Redesigning a minibinder against LppI

The target is LppI, a lipoprotein from Mycobacteriaceae, or possibly one domain of it. The site is made almost entirely of loops, and the binder is an 80-residue helical miniprotein.

Target sequence: MPIDEAIKWIEAGPPIDAAQYHIALRGSVTTDLGDDIAFTTPAGTTCMTDAKHGAPGLACLVEFTNPPPRPPDVYGQWKGGWVDFDGGSVQVGSAHGDPGRFANGQGRELPYDTSLSFGDYRCRTDASALFCVNYAKQSAVRLSADGADAYACARQVTPPPGIGVQYVC

Starting binder: MRRSRRARTPRDRALYEQLAPLADALGIGSDEEEELYEKNGGDALALARFLREIGERQSAFSYPETREAFLRDIDPLLDR

Structure prediction before any mutation:
Amino acid sequence: MPIDEAIKWIEAGPPIDAAQYHIALRGSVTTDLGDDIAFTTPAGTTCMTDAKHGAPGLACLVEFTNPPPRPPDVYGQWKGGWVDFDGGSVQVGSAHGDPGRFANGQGRELPYDTSLSFGDYRCRTDASALFCVNYAKQSAVRLSADGADAYACARQVTPPPGIGVQYVC
Amino acid sequence: MRRSRRARTPRDRALYEQLAPLADALGIGSDEEEELYEKNGGDALALARFLREIGERQSAFSYPETREAFLRDIDPLLDR
Repeated sequence: MPIDEAIKWIEAGPPIDAAQYHIALRGSVTTDLGDDIAFTTPAGTTCMTDAKHGAPGLACLVEFTNPPPRPPDVYGQWKGGWVDFDGGSVQVGSAHGDPGRFANGQGRELPYDTSLSFGDYRCRTDASALFCVNYAKQSAVRLSADGADAYACARQVTPPPGIGVQYVC
Repeated sequence: MRRSRRARTPRDRALYEQLAPLADALGIGSDEEEELYEKNGGDALALARFLREIGERQSAFSYPETREAFLRDIDPLLDR
């Protein structure tokens, strides 16, 4: 699928009010994320921004059927379903020993037939996948149980230490 | 029984015990920590240097302040 077709599909989802996506829930605790966004999909993918801590872009936790394997020089817990999409690259799999932004819990569900816009991003999900475009970089990602597919960022490069796979735009 | 598995000096044993929370901070469980200890020659100081190498990576922690705290905790152990 060309990126312009992915963008058209995302934009066909009527926009949902982003105001309800600035909280995260962990058990009975609700955290106000300020300007940061958190959402989940019906398929169980969870995504957040972390601009408060200066992190670029969007991170998601995806339940991949075949996640990238832990690299031989990585030790400890392997987060094979961690995806970072900052618009300039897509990174899959991370070695960091802490939950990061996801320590705050999870955001509200993003329903089918809608789209959510925040910063340079717009996301839409259906039963098979979550699609997100970054307008500033004209790049997109499709996240599903089958993997992460990068649009306009298809060049695979050697990732930094502690990262499983990296695509550059 | 456990003493008969492996001869270690009291200094080495004490250092190994001090490394456990630092390995935990890196997401390294006790079984893997012991495996790394053996790969580093059964030497807790060598293991400590190896763990510091891992913790220096930008990918080891989500936040810079967490990495700074890790280095602050492990560096005194390496001066021995």

All structures and binding outcomes here are predictions from computer models, not measurements. Each step changed the binder and was compared with the reference, meaning the best design up to that point.

Step 1 was I28T, in a binder loop where the isoleucine lay against the target's Y75 and G76. Predicted binding was sharply reduced. The model could not place the binder reliably, so there were no new contacts to read. Threonine is smaller and more polar, and probably covered the tyrosine ring poorly.

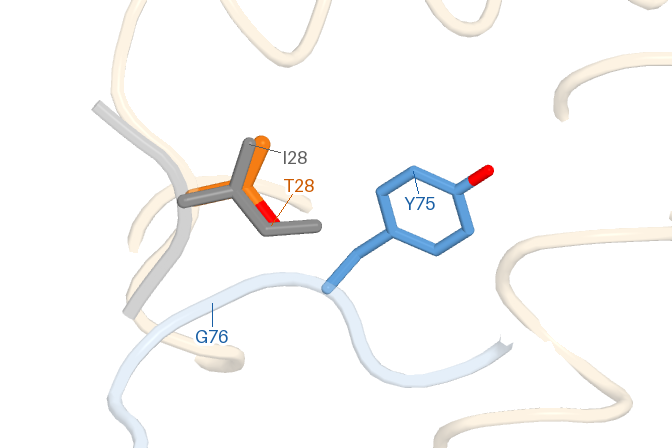
I28T beside the target's Y75 and G76, with the old side chain gray, the new one orange and target residues blue. Dashes in these pictures mark polar contacts in a single prediction; the text goes by what most predictions agree on, which may be fewer bonds.

Step 2 tried R57Q in helix 3. The arginine hydrogen-bonded to the backbone of the target's D73 and rested against its P161. This variant came out behind in the prediction. Glutamine made no lasting contact, and the binder's S59 lost its backbone bond to the target's H96. Arginine's reach seems to have been needed to span the two loops.

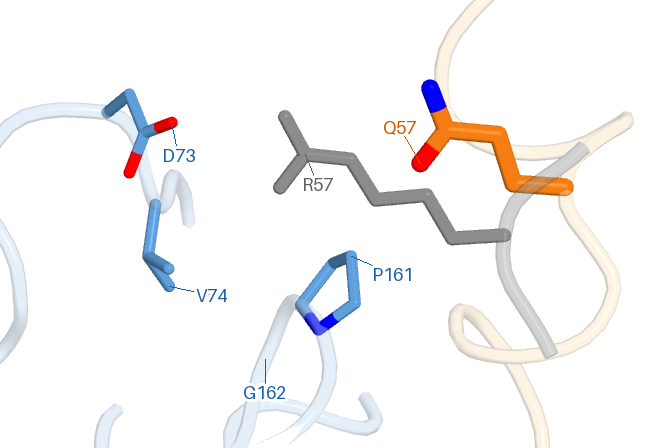
R57Q with the target's D73, V74, P161 and G162.

In step 3, G27D replaced a loop glycine whose backbone hydrogen-bonded to that of the target's Q77. The change was predicted to diminish binding. Aspartate bonded to the Q77 backbone and touched the target's Q77 and G97, while the binder's R57 gained a salt bridge to D73. Those additions don't explain the loss, though the loop may need a shape that glycine adopts more easily.

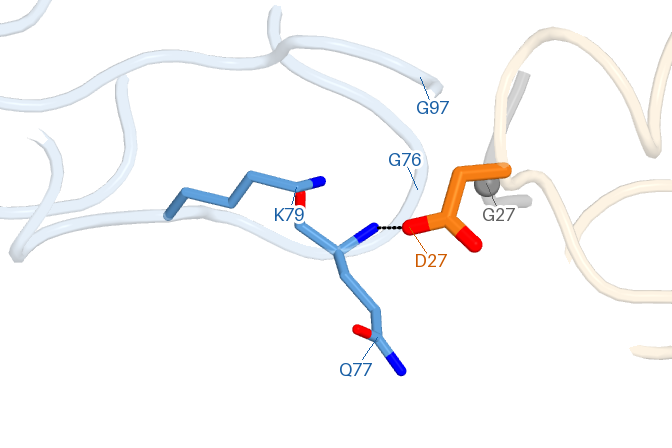
G27D among the target's G76, Q77, K79 and G97.

Step 4, F50Y, added a hydroxyl to a helix 3 ring that sat against the target's Y75. It came out far behind in the prediction. The new tyrosine still touched Y75, so the contacts offer no explanation. Burying a hydroxyl without a partner is costly, and that may have happened here.

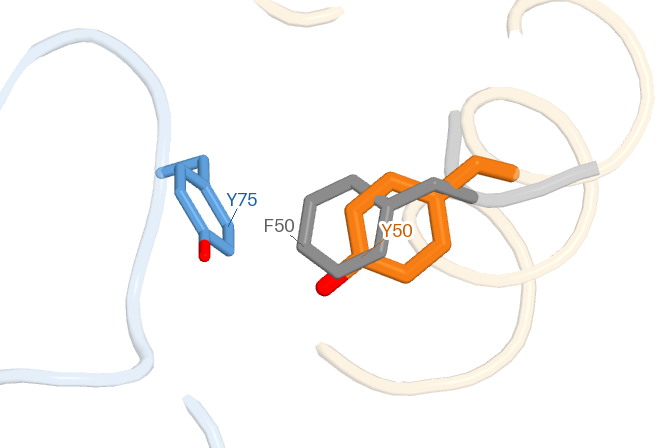
F50Y next to the target's Y75.

Step 5 returned to the isoleucine touching the target's Y75 and G76, with I28Q. Predicted binding was greatly reduced, and no dependable pose emerged. Two polar replacements of different sizes had now fared alike, suggesting that this position needs a hydrophobic side chain.

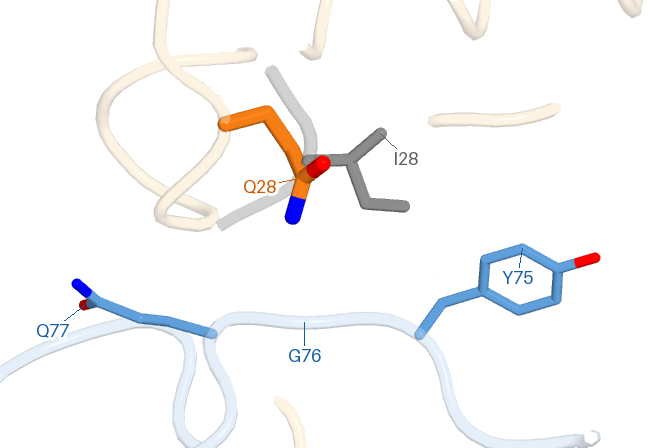
I28Q with the target's Y75, G76 and Q77.

Step 6 was L36G, removing a helix 2 side chain that also leaned on the target's Y75. This was predicted to diminish binding severely, and the binder's placement was again uncertain. Glycine probably left a gap beside the ring, and it may have loosened the helix too.

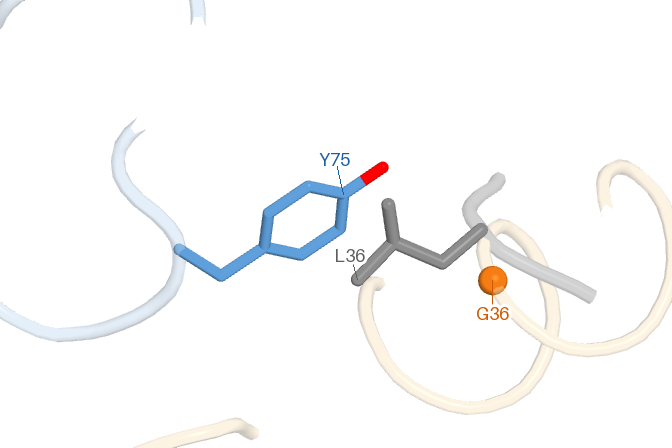
L36G near the target's Y75.

Step 7 made P76A in the binder's helix 4, where the proline had no regular contact with the target. Predicted binding was improved, and this became the reference. Alanine stayed clear of the target too, but the binder's Q58 now bonded to the Y75 backbone and touched P161. Binder S59 traded its backbone bond with H96 for one with P161, and binder E32 stopped touching Y75. The benefit was presumably indirect, perhaps from a more regular helix.

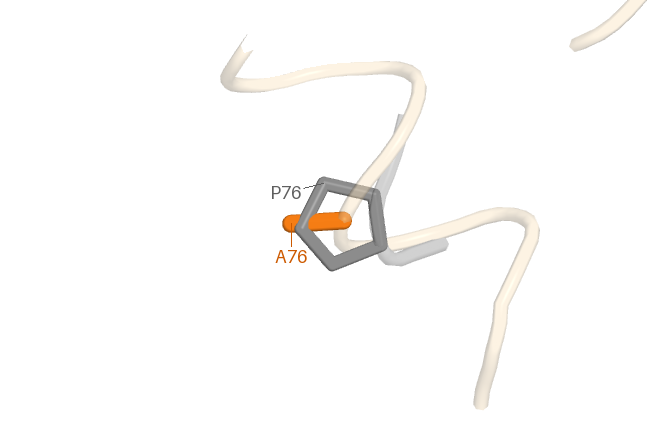
P76A, with no target residue near enough to draw.

Step 8 tested E32Q in helix 2. The glutamate formed a salt bridge with the target's R70 and a hydrogen bond to its G76 backbone. The variant finished well behind in the prediction. Glutamine kept the G76 bond and touched Y75 but lost the salt bridge, while the binder's Q58 moved from P161 to V74 and G162. Since the two side chains are so similar in shape, the missing charge is the likely cause.

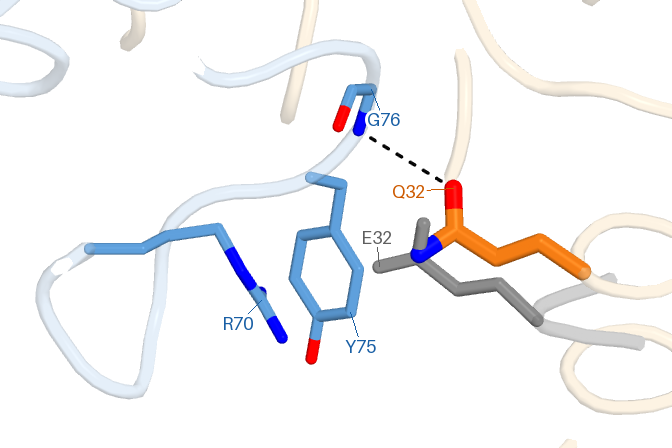
E32Q with the target's R70, Y75 and G76.

Step 9 combined S59N + T66Y. The loop serine bonded to the backbone of the target's P161, while the threonine in helix 4 had no persistent target contact. The pair was predicted to boost binding, and both changes were carried forward. N59 only grazed the target around H96 and P161, whereas Y66 settled against D98. The binder's E32 regained Y75, and its Q58 shifted from P161 to V74. The larger ring may have extended the interface, but neither change was tested alone.

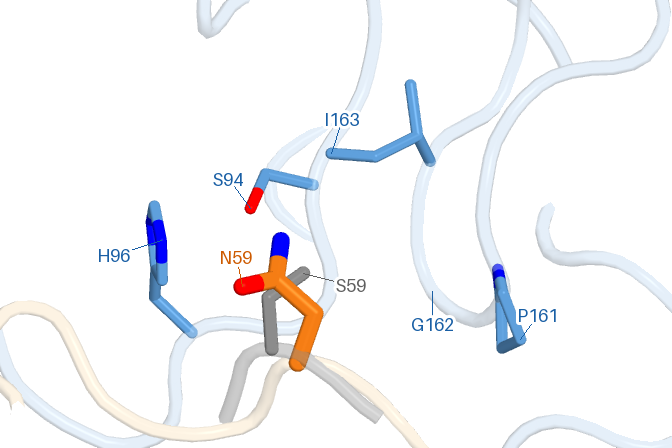
S59N among the target's S94, H96, P161, G162 and I163.

Step 10 was Q58M in helix 3. By now the glutamine touched the target's V74 and A95 and hydrogen-bonded to its Y75 backbone. Predicted binding was reduced. Methionine lay against D73 and P161 instead, and the binder's R57 lost P161 as its N59 gained a bond there. Methionine has no amide, so the missing Y75 bond plausibly mattered.

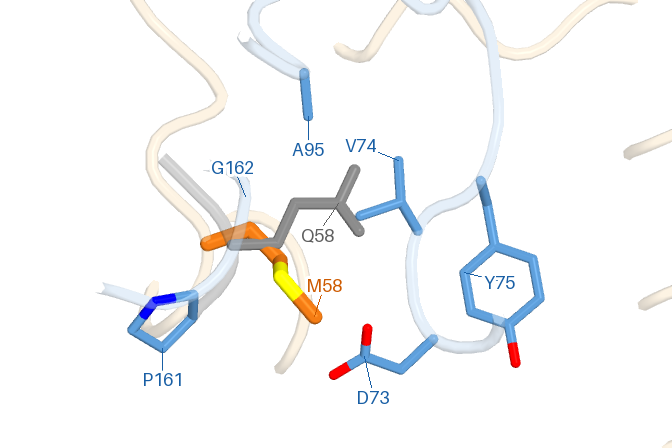
Q58M with the target's D73, V74, Y75, A95 and P161.

Step 11 paired G27N + E32M. The glycine made its backbone bond with the target's Q77, and the glutamate engaged R70, Y75 and G76. Together they came out behind in the prediction. N27 kept the backbone bond and added contact with Q77 and G97, but M32 retained only Y75. The binder's Q58 let go of V74 and Y75, although its R57 gained a salt bridge to D73 and its N59 reached G162. Both positions had been sensitive earlier, so either change could be responsible.

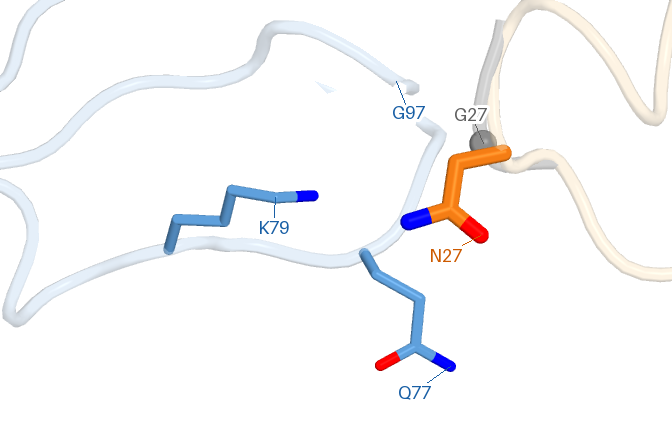
G27N beside the target's Q77, K79 and G97.

Step 12, Q58E, put an acid in place of the amide that met the target's V74, A95 and Y75. It was predicted to diminish binding. Glutamate held no consistent contact, though the binder's N59 picked up P161 and I163. A carboxylate cannot donate a hydrogen bond to a backbone carbonyl, which may be why it did not stand in for glutamine.

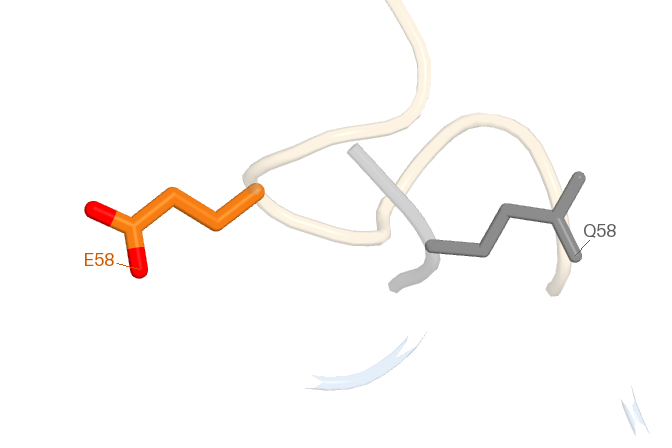
Q58E, with the old binder overlaid on the new pose and no target residue near enough to draw.

Step 13 replaced the same glutamine, with its V74, A95 and Y75 contacts, through Q58T. Predicted binding was reduced here too. Threonine touched only the target's P161, even as the binder's N59 gained bonds to S94, H96 and P161. All three substitutes had lost the Y75 backbone bond, which suggests that it takes both glutamine's length and its donor group.

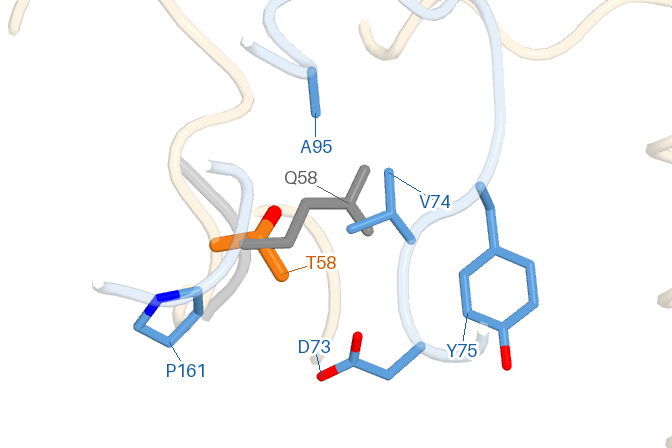
Q58T with the target's D73, V74, Y75, A95 and P161.

Step 14 introduced A60P, at a loop alanine that bonded backbone to backbone with the target's G97. It came out ahead in the prediction and became the reference. Proline kept that bond and rested its ring against H96. The binder's S62 gained a bond to the G100 backbone, while its Y63 stopped pressing against D50 but still hydrogen-bonded to it. Proline likely stiffened the loop in a suitable shape while adding some contact surface.

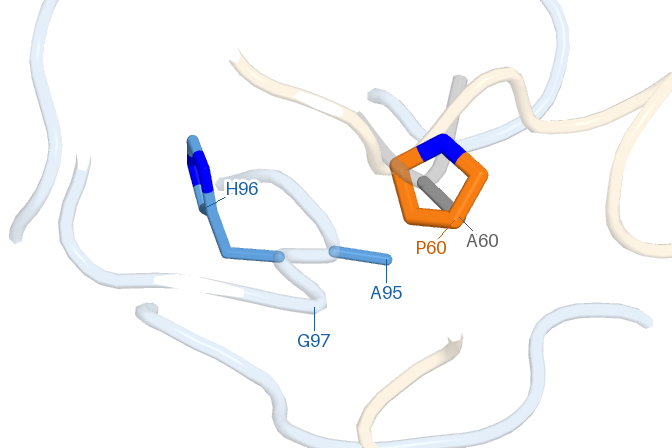
A60P beside the target's A95, H96 and G97.

Step 15 was I54Y + Y66F. The helix 3 isoleucine touched the target's Y75, and the tyrosine lay against its D98. Predicted binding was heavily reduced. Y54 touched V74 and Y75 and bonded to the Y75 backbone, while F66 stayed against D98. The binder's Q58 left V74 and Y75 for D73, and its R57 swapped the D73 backbone bond for a salt bridge. The bulkier Y54 may have displaced Q58, but losing the Y66 hydroxyl could also have contributed.

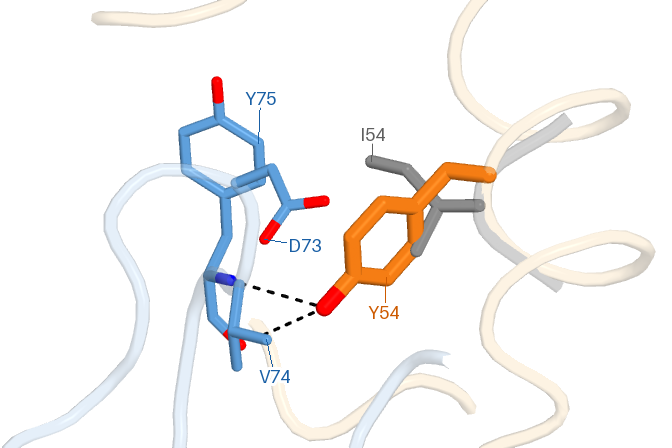
I54Y with the target's D73, V74 and Y75.

Step 16 made P60E, replacing the proline that touched the target's H96 and bonded to G97. This fell far behind in the prediction. Glutamate touched H96 and I163, but its backbone bond went to A95, and the binder's R57 lost its bond to the D73 backbone and its contact with P161. Alanine and proline had both held G97, so the longer, charged residue may have pulled the loop out of register.

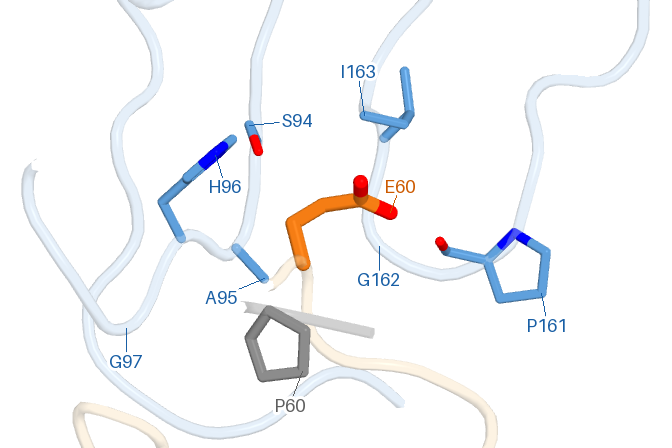
P60E among the target's A95, H96, G97, P161 and I163.

Step 17 tried I54P, again at the isoleucine against the target's Y75. The change was predicted to diminish binding greatly. Proline kept no stable contact with the target, and it probably distorted helix 3 as well.

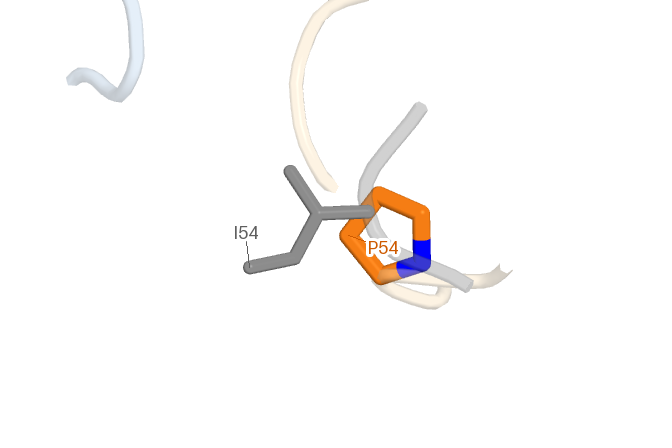
I54P, with the old binder overlaid on the new pose and no target residue near enough to draw.

The best design was the one from step 14, carrying S59N + A60P + T66Y + P76A. It came out far ahead of the start in the prediction, with a confidently modelled interface.

Final binder: MRRSRRARTPRDRALYEQLAPLADALGIGSDEEEELYEKNGGDALALARFLREIGERQNPFSYPEYREAFLRDIDALLDR

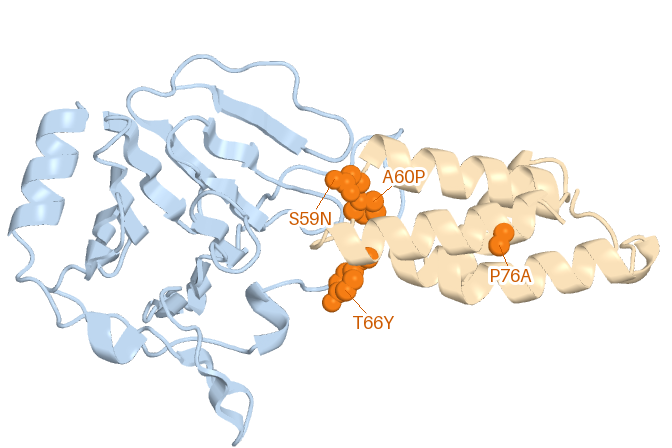
The final complex, with the target pale blue, the binder pale orange and side chains that differ from the start as orange spheres.

For this target, the predictions favor a hydrophobic cradle around Y75, formed by the binder's I28, L36, F50 and I54. Around it they favor an acid at binder position 32 to pair with R70, arginine at 57 to reach D73 and P161, glutamine at 58 for the Y75 backbone, and glycine at 27 beside Q77.

Along the target's H96 to R101 stretch, the favored binder has proline at 60 against H96 and G97. Its S62 bonds to D98 and G100, and its Y63 to D50 and R101, though neither was varied. N59 and Y66 were only beneficial as a tested pair, so their separate worth is unknown. Away from the interface, alanine was preferred to proline at binder position 76.

The predictions argue against polar groups, gaps or proline in the cradle, against removing the charge at 32, and against acids at 27, 58 or 60. Extra contacts alone were a poor guide, since several variants gained some and still had weaker predicted binding.